# A minibinder against a Rhodococcus DUF3263 protein

The most distinctive residue of this site, on a DUF3263 domain-containing protein from Rhodococcus, is a glycine just past the end of a helix. With no side chain, it leaves its backbone open to a partner.

Target sequence: MINDSAIEDAQILEFARRWLPYGGGNTGDLLVEFGLTPDGYISRLRRILDGPAVYQLDPQLRVRLREYVIKQTRGGRR

Starting binder, 88 residues: SELEERLRIVRRRGRVSREIERASPEEIERILERELREAEREGNRELAEFFRALLKSLRENGAEYVKRLARRIVAAAERRLRELEAAA

Computed backbone of the complex, before any changes:
């Protein structure tokens, strides 16, 4: 039995897998498809990477998503 | 429950977006401000951020652009509701 969180997380991961090679997701598409701002998308990805779904990811994708999230988190902070 | 909360959020995005599609350009800001205040009162950060993003888009891109987004949001919300209800 799959809860709604897992279904949405899988859809977000597929979006990320598709668009990460091109620098990440389009702001309009995120809002339309998931109701997420760029910051909300990054927060959701971070939660996914911190949870059990991380083990479903291809190892290379997991590394690249983690790097992407770190780079995007707190944008201007050094 | 978590599913009930997801259903409420997705339904709300769809309903408000349908209202925007039918609204005059002058009404769109008022609709979004009303819904933002309501989402904030409810403590629903996800909905509040959604309405804030649409207000930002309205200011930067204009009413016609936001109406086109609203049409796409309605379609996506209907699709998402079918998926969530099937998972229940």

That glycine, target G35, follows hydrophobic L31 and V32, while another helix presents D4, I7, E8 and Q11. A script mutated the incumbent, the best design so far, in each round. All structures and verdicts here came from computation, with no affinity measured.

## The glycine loop and the target's first helix

The first mutant combined R13Q and E83L. Binder R13 had rested on target G35, and E83 had hydrogen-bonded to Q11. In silico this looked like an upgrade, and it became the incumbent. Q13 only grazed G35 and L83 packed against Q11. Binder R80 traded its Q11 bond for the F34 backbone, R79 bonded to the E33 backbone, and L84 met E8, so the benefit may have been indirect.

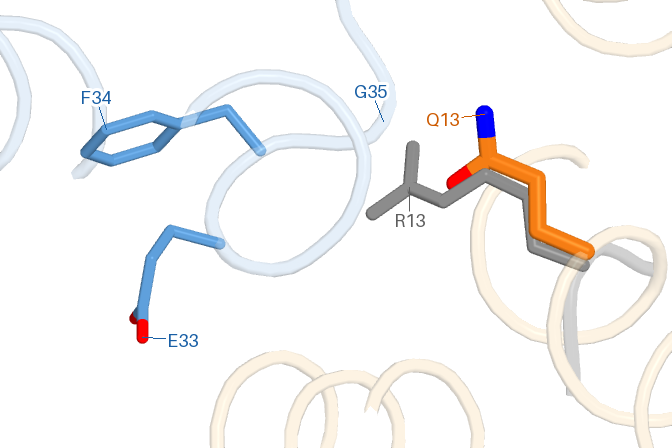
R13Q near target E33, F34 and G35, with the old side chain gray, the new one orange and target residues blue. Dashes in these pictures mark polar contacts in a single prediction; the text goes by what most predictions agree on, which may be fewer bonds.

Next came R6L, S24P, L83E and L84H. R6 had formed a salt bridge with target E8, L83 and L84 had touched Q11 and E8, and loop residue S24 had no steady contact. Predicted binding was far weaker than the incumbent's. E83 and H84 hydrogen-bonded to Q11 and E8, but apparently could not offset losing the salt bridge and R79's backbone bond.

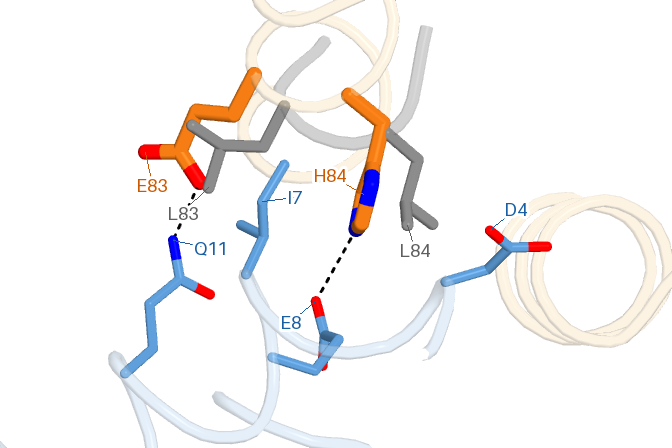
L84H and L83E beside target D4, I7, E8 and Q11.

S57L, A76Q and L84Y changed a serine without steady contacts, an alanine on target V32 and the leucine on E8. This mutant performed better in the model and took over as incumbent. Y84 covered I7 and E8 and hydrogen-bonded to E8, a plausible contribution from a ring with a polar tip. L57 brushed T27 and L31, Q76 stayed on V32, and Q13 bonded to the G35 backbone, though R79 lost its salt bridge to E33.

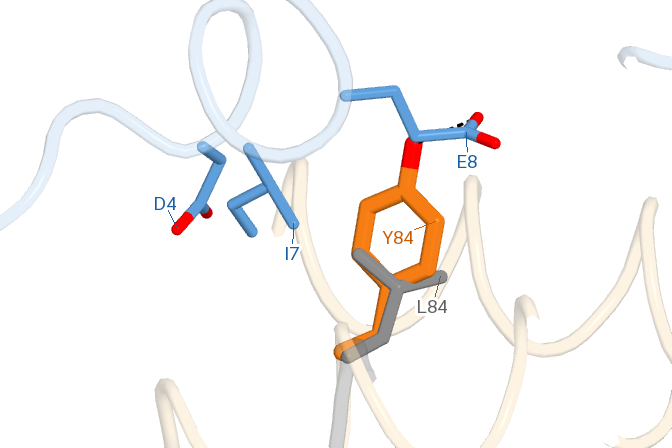
L84Y beside target D4, I7 and E8.

E2A and Y84E replaced that tyrosine and a glutamate lying against target D4. They likely made a looser binder. A2 hardly reached D4, and E84 kept I7 but bonded to S5 instead of E8, whose like charge probably disfavored it.

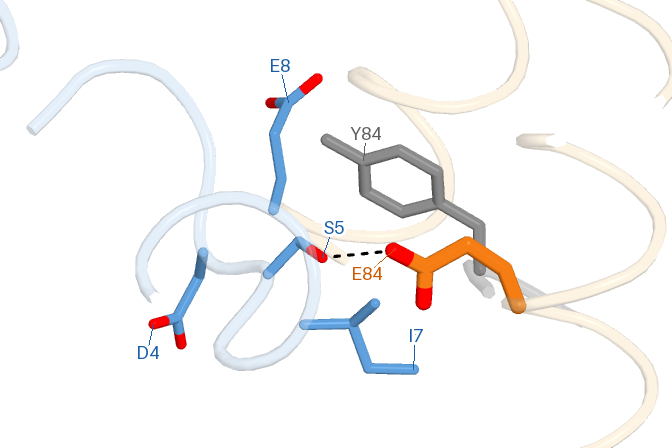
Y84E among target D4, S5, I7 and E8.

## The central helix and its flanks

L69F and R80M altered a leucine on target G28 and an arginine that packed on E8 and F34, bridging to E8 and bonding to the F34 backbone. The computed verdict was severe impairment, with no reliable pose. Methionine cannot reproduce those polar bonds, and phenylalanine may have crowded G28.

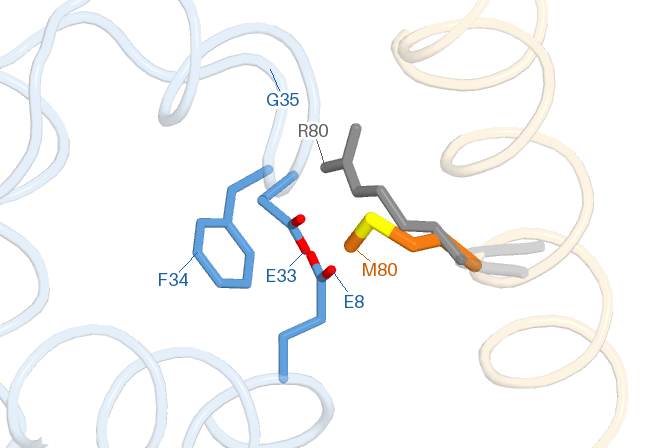
R80M, laid onto the earlier design's pose, with target E8, E33, F34 and G35.

In E2D, L3Y, F50I and Q76A, the old residues had touched target D4 (E2 and L3), L31 and G35 (F50), and V32 (Q76). The predicted interface was much worse. D2 left D4, while Y3 and A76 kept their packing. I50 held L31 but missed G35, and Q13 lost its bond there, suggesting that the ring's reach mattered.

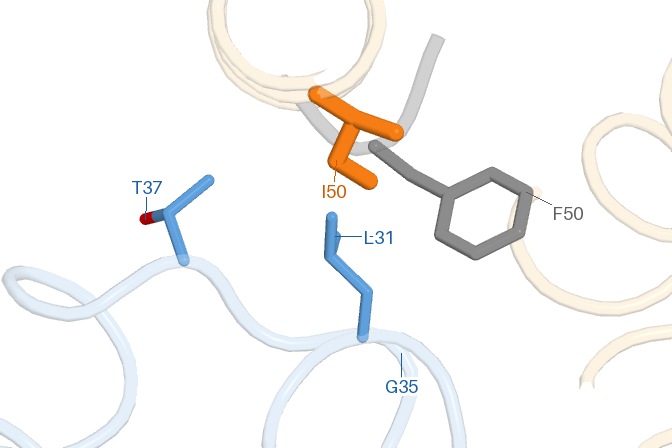
F50I near target L31, G35 and T37.

L3Y returned with E46Q and L54Y. L3 had packed on and backbone-bonded to target D4, E46 had skimmed G35 and L36, and L54 had sat on L31. In silico this was a large downgrade. Y3 lost the bond, Q46 stayed peripheral, and Y54 scarcely met L31. Binder Y84 also lost its packing on I7 and E8, perhaps displaced by the added bulk.

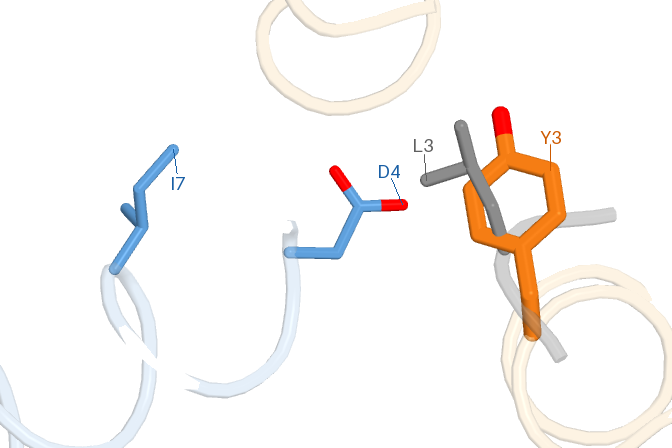
L3Y beside target D4 and I7.

## The binder's fourth helix

Q76A, L81V and Y84L changed the glutamine on target V32, a leucine without steady contacts, and the tyrosine on I7 and E8. The mutant was predicted to bind more weakly. A76 kept V32 and V81 stayed uninvolved. L84 touched D4 and E8 but gave up I7 and the hydrogen bond, a likely cost, and binder L54 slipped off L31.

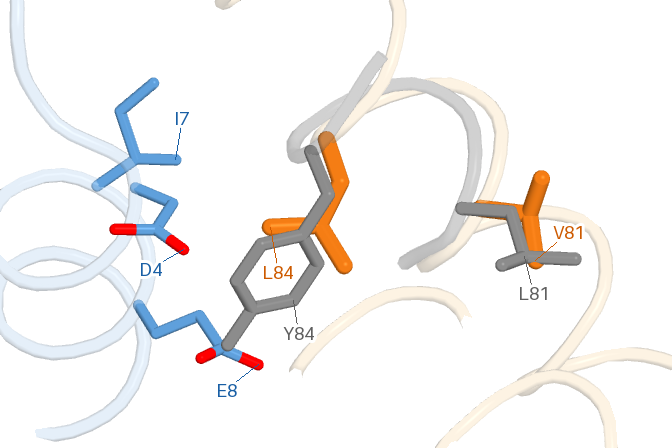
Y84L and L81V with target D4, I7 and E8.

I73L and Y84M paired the same tyrosine site with an isoleucine on target V32. This mutant performed far worse computationally and found no convincing placement. Methionine lacks the ring and hydroxyl, and leucine branches differently from isoleucine, so either could have disturbed the fit.

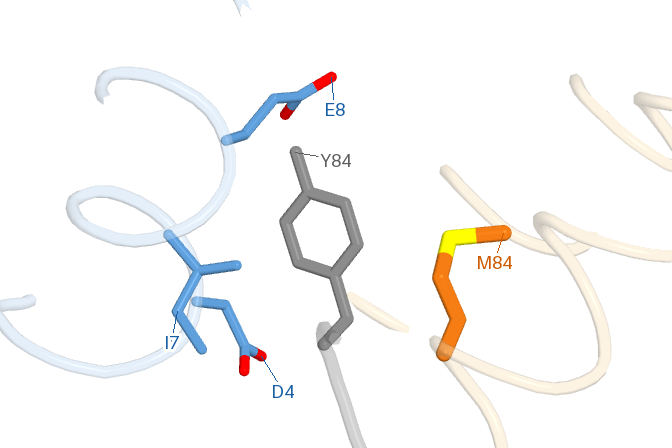
Y84M with target D4, I7 and E8.

## Around target G35 and D4

Q13N, F50V and R79K shortened three residues: Q13 and R79 had bonded to the backbones of target G35 and E33, and F50 had covered L31 and G35. The result was likely a much looser binder. Both bonds disappeared and V50 retained only L31, as though each replacement fell short.

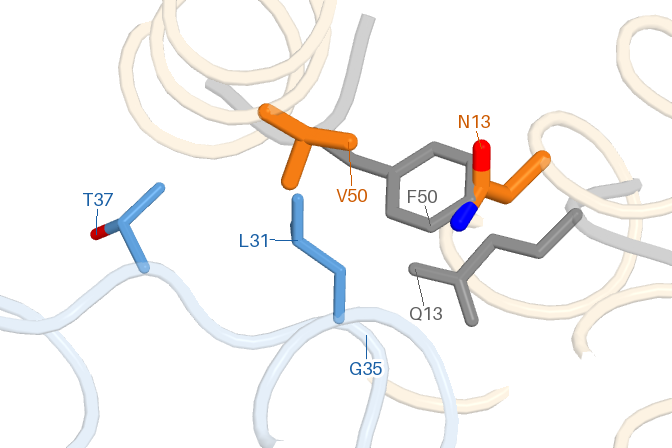
F50V and Q13N near target L31, G35 and T37.

E2K and F50H revisited the contact with target D4 and the ring over L31 and G35. The prediction was heavy impairment. K2 barely reached D4 despite its opposite charge, and H50 touched L31 but not G35. A smaller, polar ring seemed a poor substitute, although it was not tested alone.

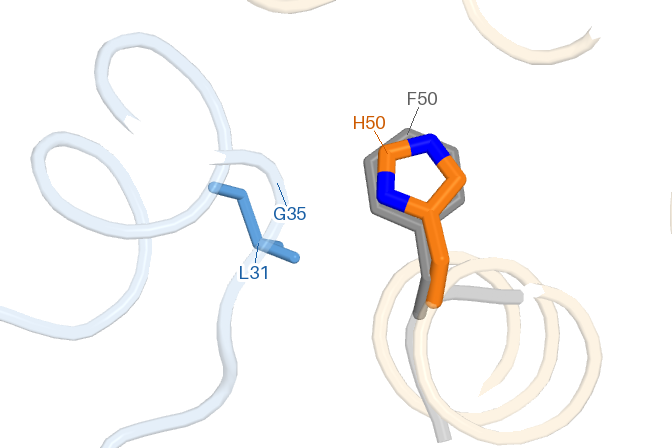
F50H beside target L31 and G35.

E2Q and L57N changed that glutamate on target D4 and a leucine lightly touching T27 and L31. The modelled interface was far poorer. Q2 still packed on D4 and N57 still grazed L31, so the contacts did not explain a loss this large.

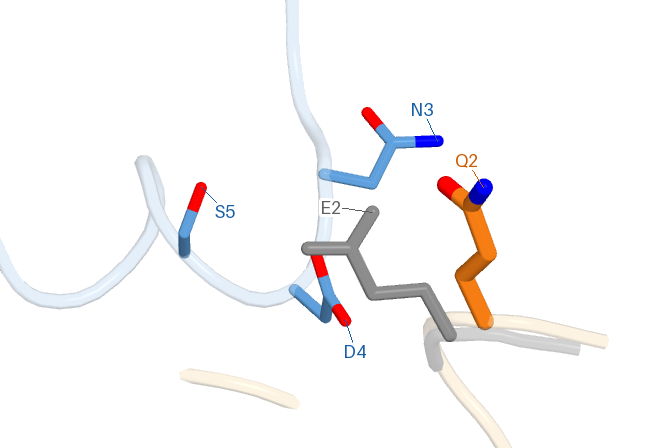
E2Q beside target N3, D4 and S5.

## The rims near target R44, L31 and D4

L3I, E5A, R6Q and E64A came together. L3 had held target D4, R6 had sat near the like-charged R44, and neither glutamate had a steady contact. In silico this looked like an upgrade, and all four were carried forward. I3 and Q6 made only glancing contacts, but binder E46 gained a salt bridge to R44. Removing the neighboring positive charge may have allowed it.

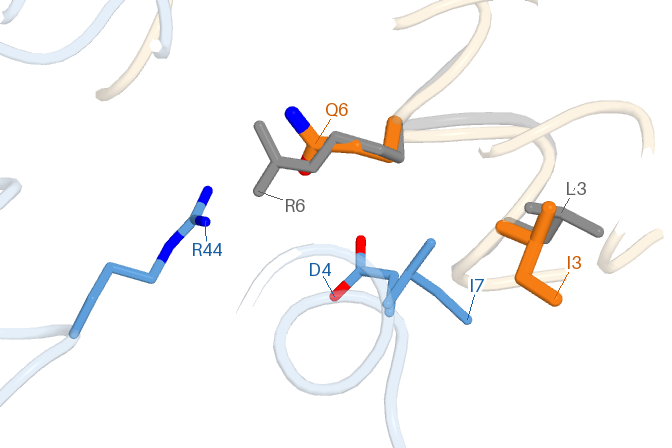
L3I and R6Q with target D4, I7 and R44.

E46P, R80Y and Y84F replaced that bridging glutamate and the two residues bonded to target E8. Predicted binding was far weaker, and no trustworthy pose emerged. Both charges and the position 84 hydroxyl were gone, and proline may also have strained the binder's third helix.

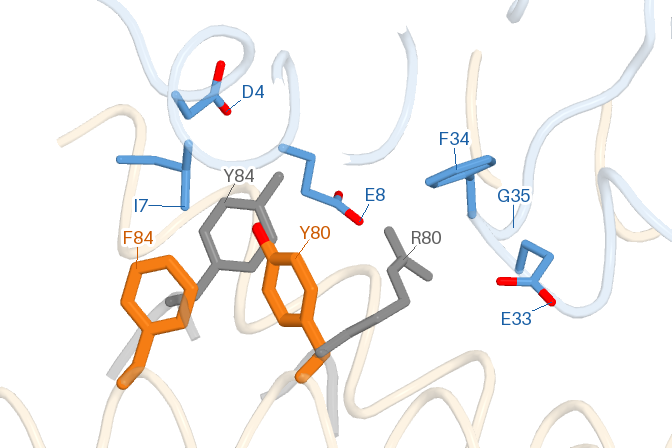
R80Y and Y84F, laid onto the earlier design's pose, with target D4, I7, E8, E33, F34 and G35.

A53F and L54Y enlarged two residues packed on target L31. The mutant performed worse in the model. F53 spread across T27, L31, T37 and P38, but Y54 again barely met L31, and the Q13–G35 bond and E46–R44 bridge vanished. The extra packing apparently did not repay those losses.

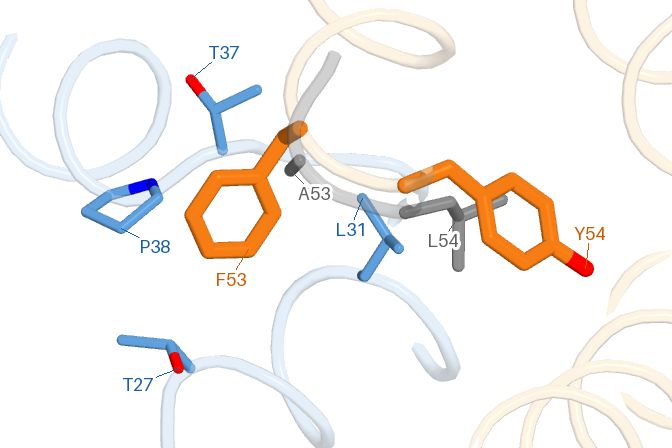
A53F and L54Y among target T27, L31, T37 and P38.

E2R and Y84L changed the glutamate close to like-charged target D4 and the tyrosine on I7 and E8. They likely loosened binding greatly. R2 bonded to S5 rather than pairing with D4, while L84 touched only D4, and giving up I7 and E8 probably hurt.

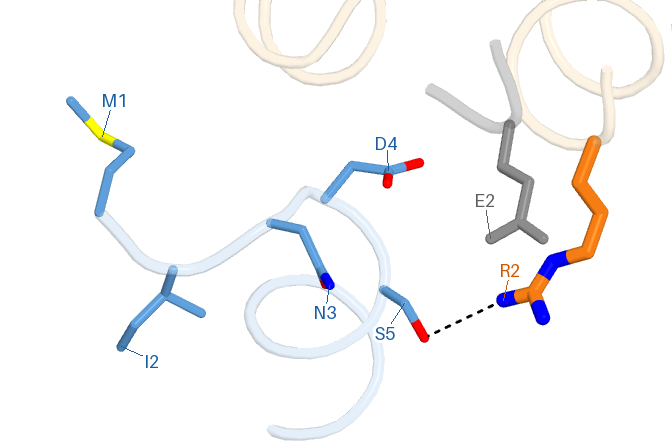
E2R beside target M1, I2, N3, D4 and S5.

## What the target wants

The best design carried L3I, E5A, R6Q, R13Q, S57L, E64A, A76Q, E83L and L84Y. It had a confident modelled interface and was predicted to bind far better than the start.

Final sequence: SEIEAQLRIVRRQGRVSREIERASPEEIERILERELREAEREGNRELAEFFRALLKLLRENGAAYVKRLARRIVAQAERRLRLYEAAA

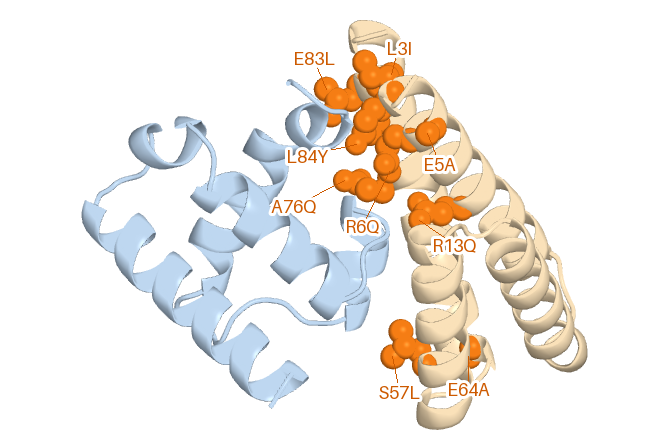
The final complex, target pale blue and binder pale orange, with side chains that differ from the start as orange spheres.

Mutations always came in groups, so individual preferences remain inferences. The predictions favor a hydrophobic core: binder F50 spanning target L31 and G35, compact A53 and L54 on L31, L69 on G28, and I73 on V32. Around it they favor polar side chains with enough reach: Q13 to the G35 backbone, E46 to R44, R72 to D29, and R80 to E8 and the F34 backbone. Position 84 suits tyrosine, which both covers I7 and bonds to E8, with L83 and A87 adding packing on I7.

The predictions argue against shrinking F50, placing tyrosine at 3 or 54, or replacing R80 or Y84. Every mutant that changed E2 also fared worse, so its apparent charge clash with target D4 is no reason in itself to remove it.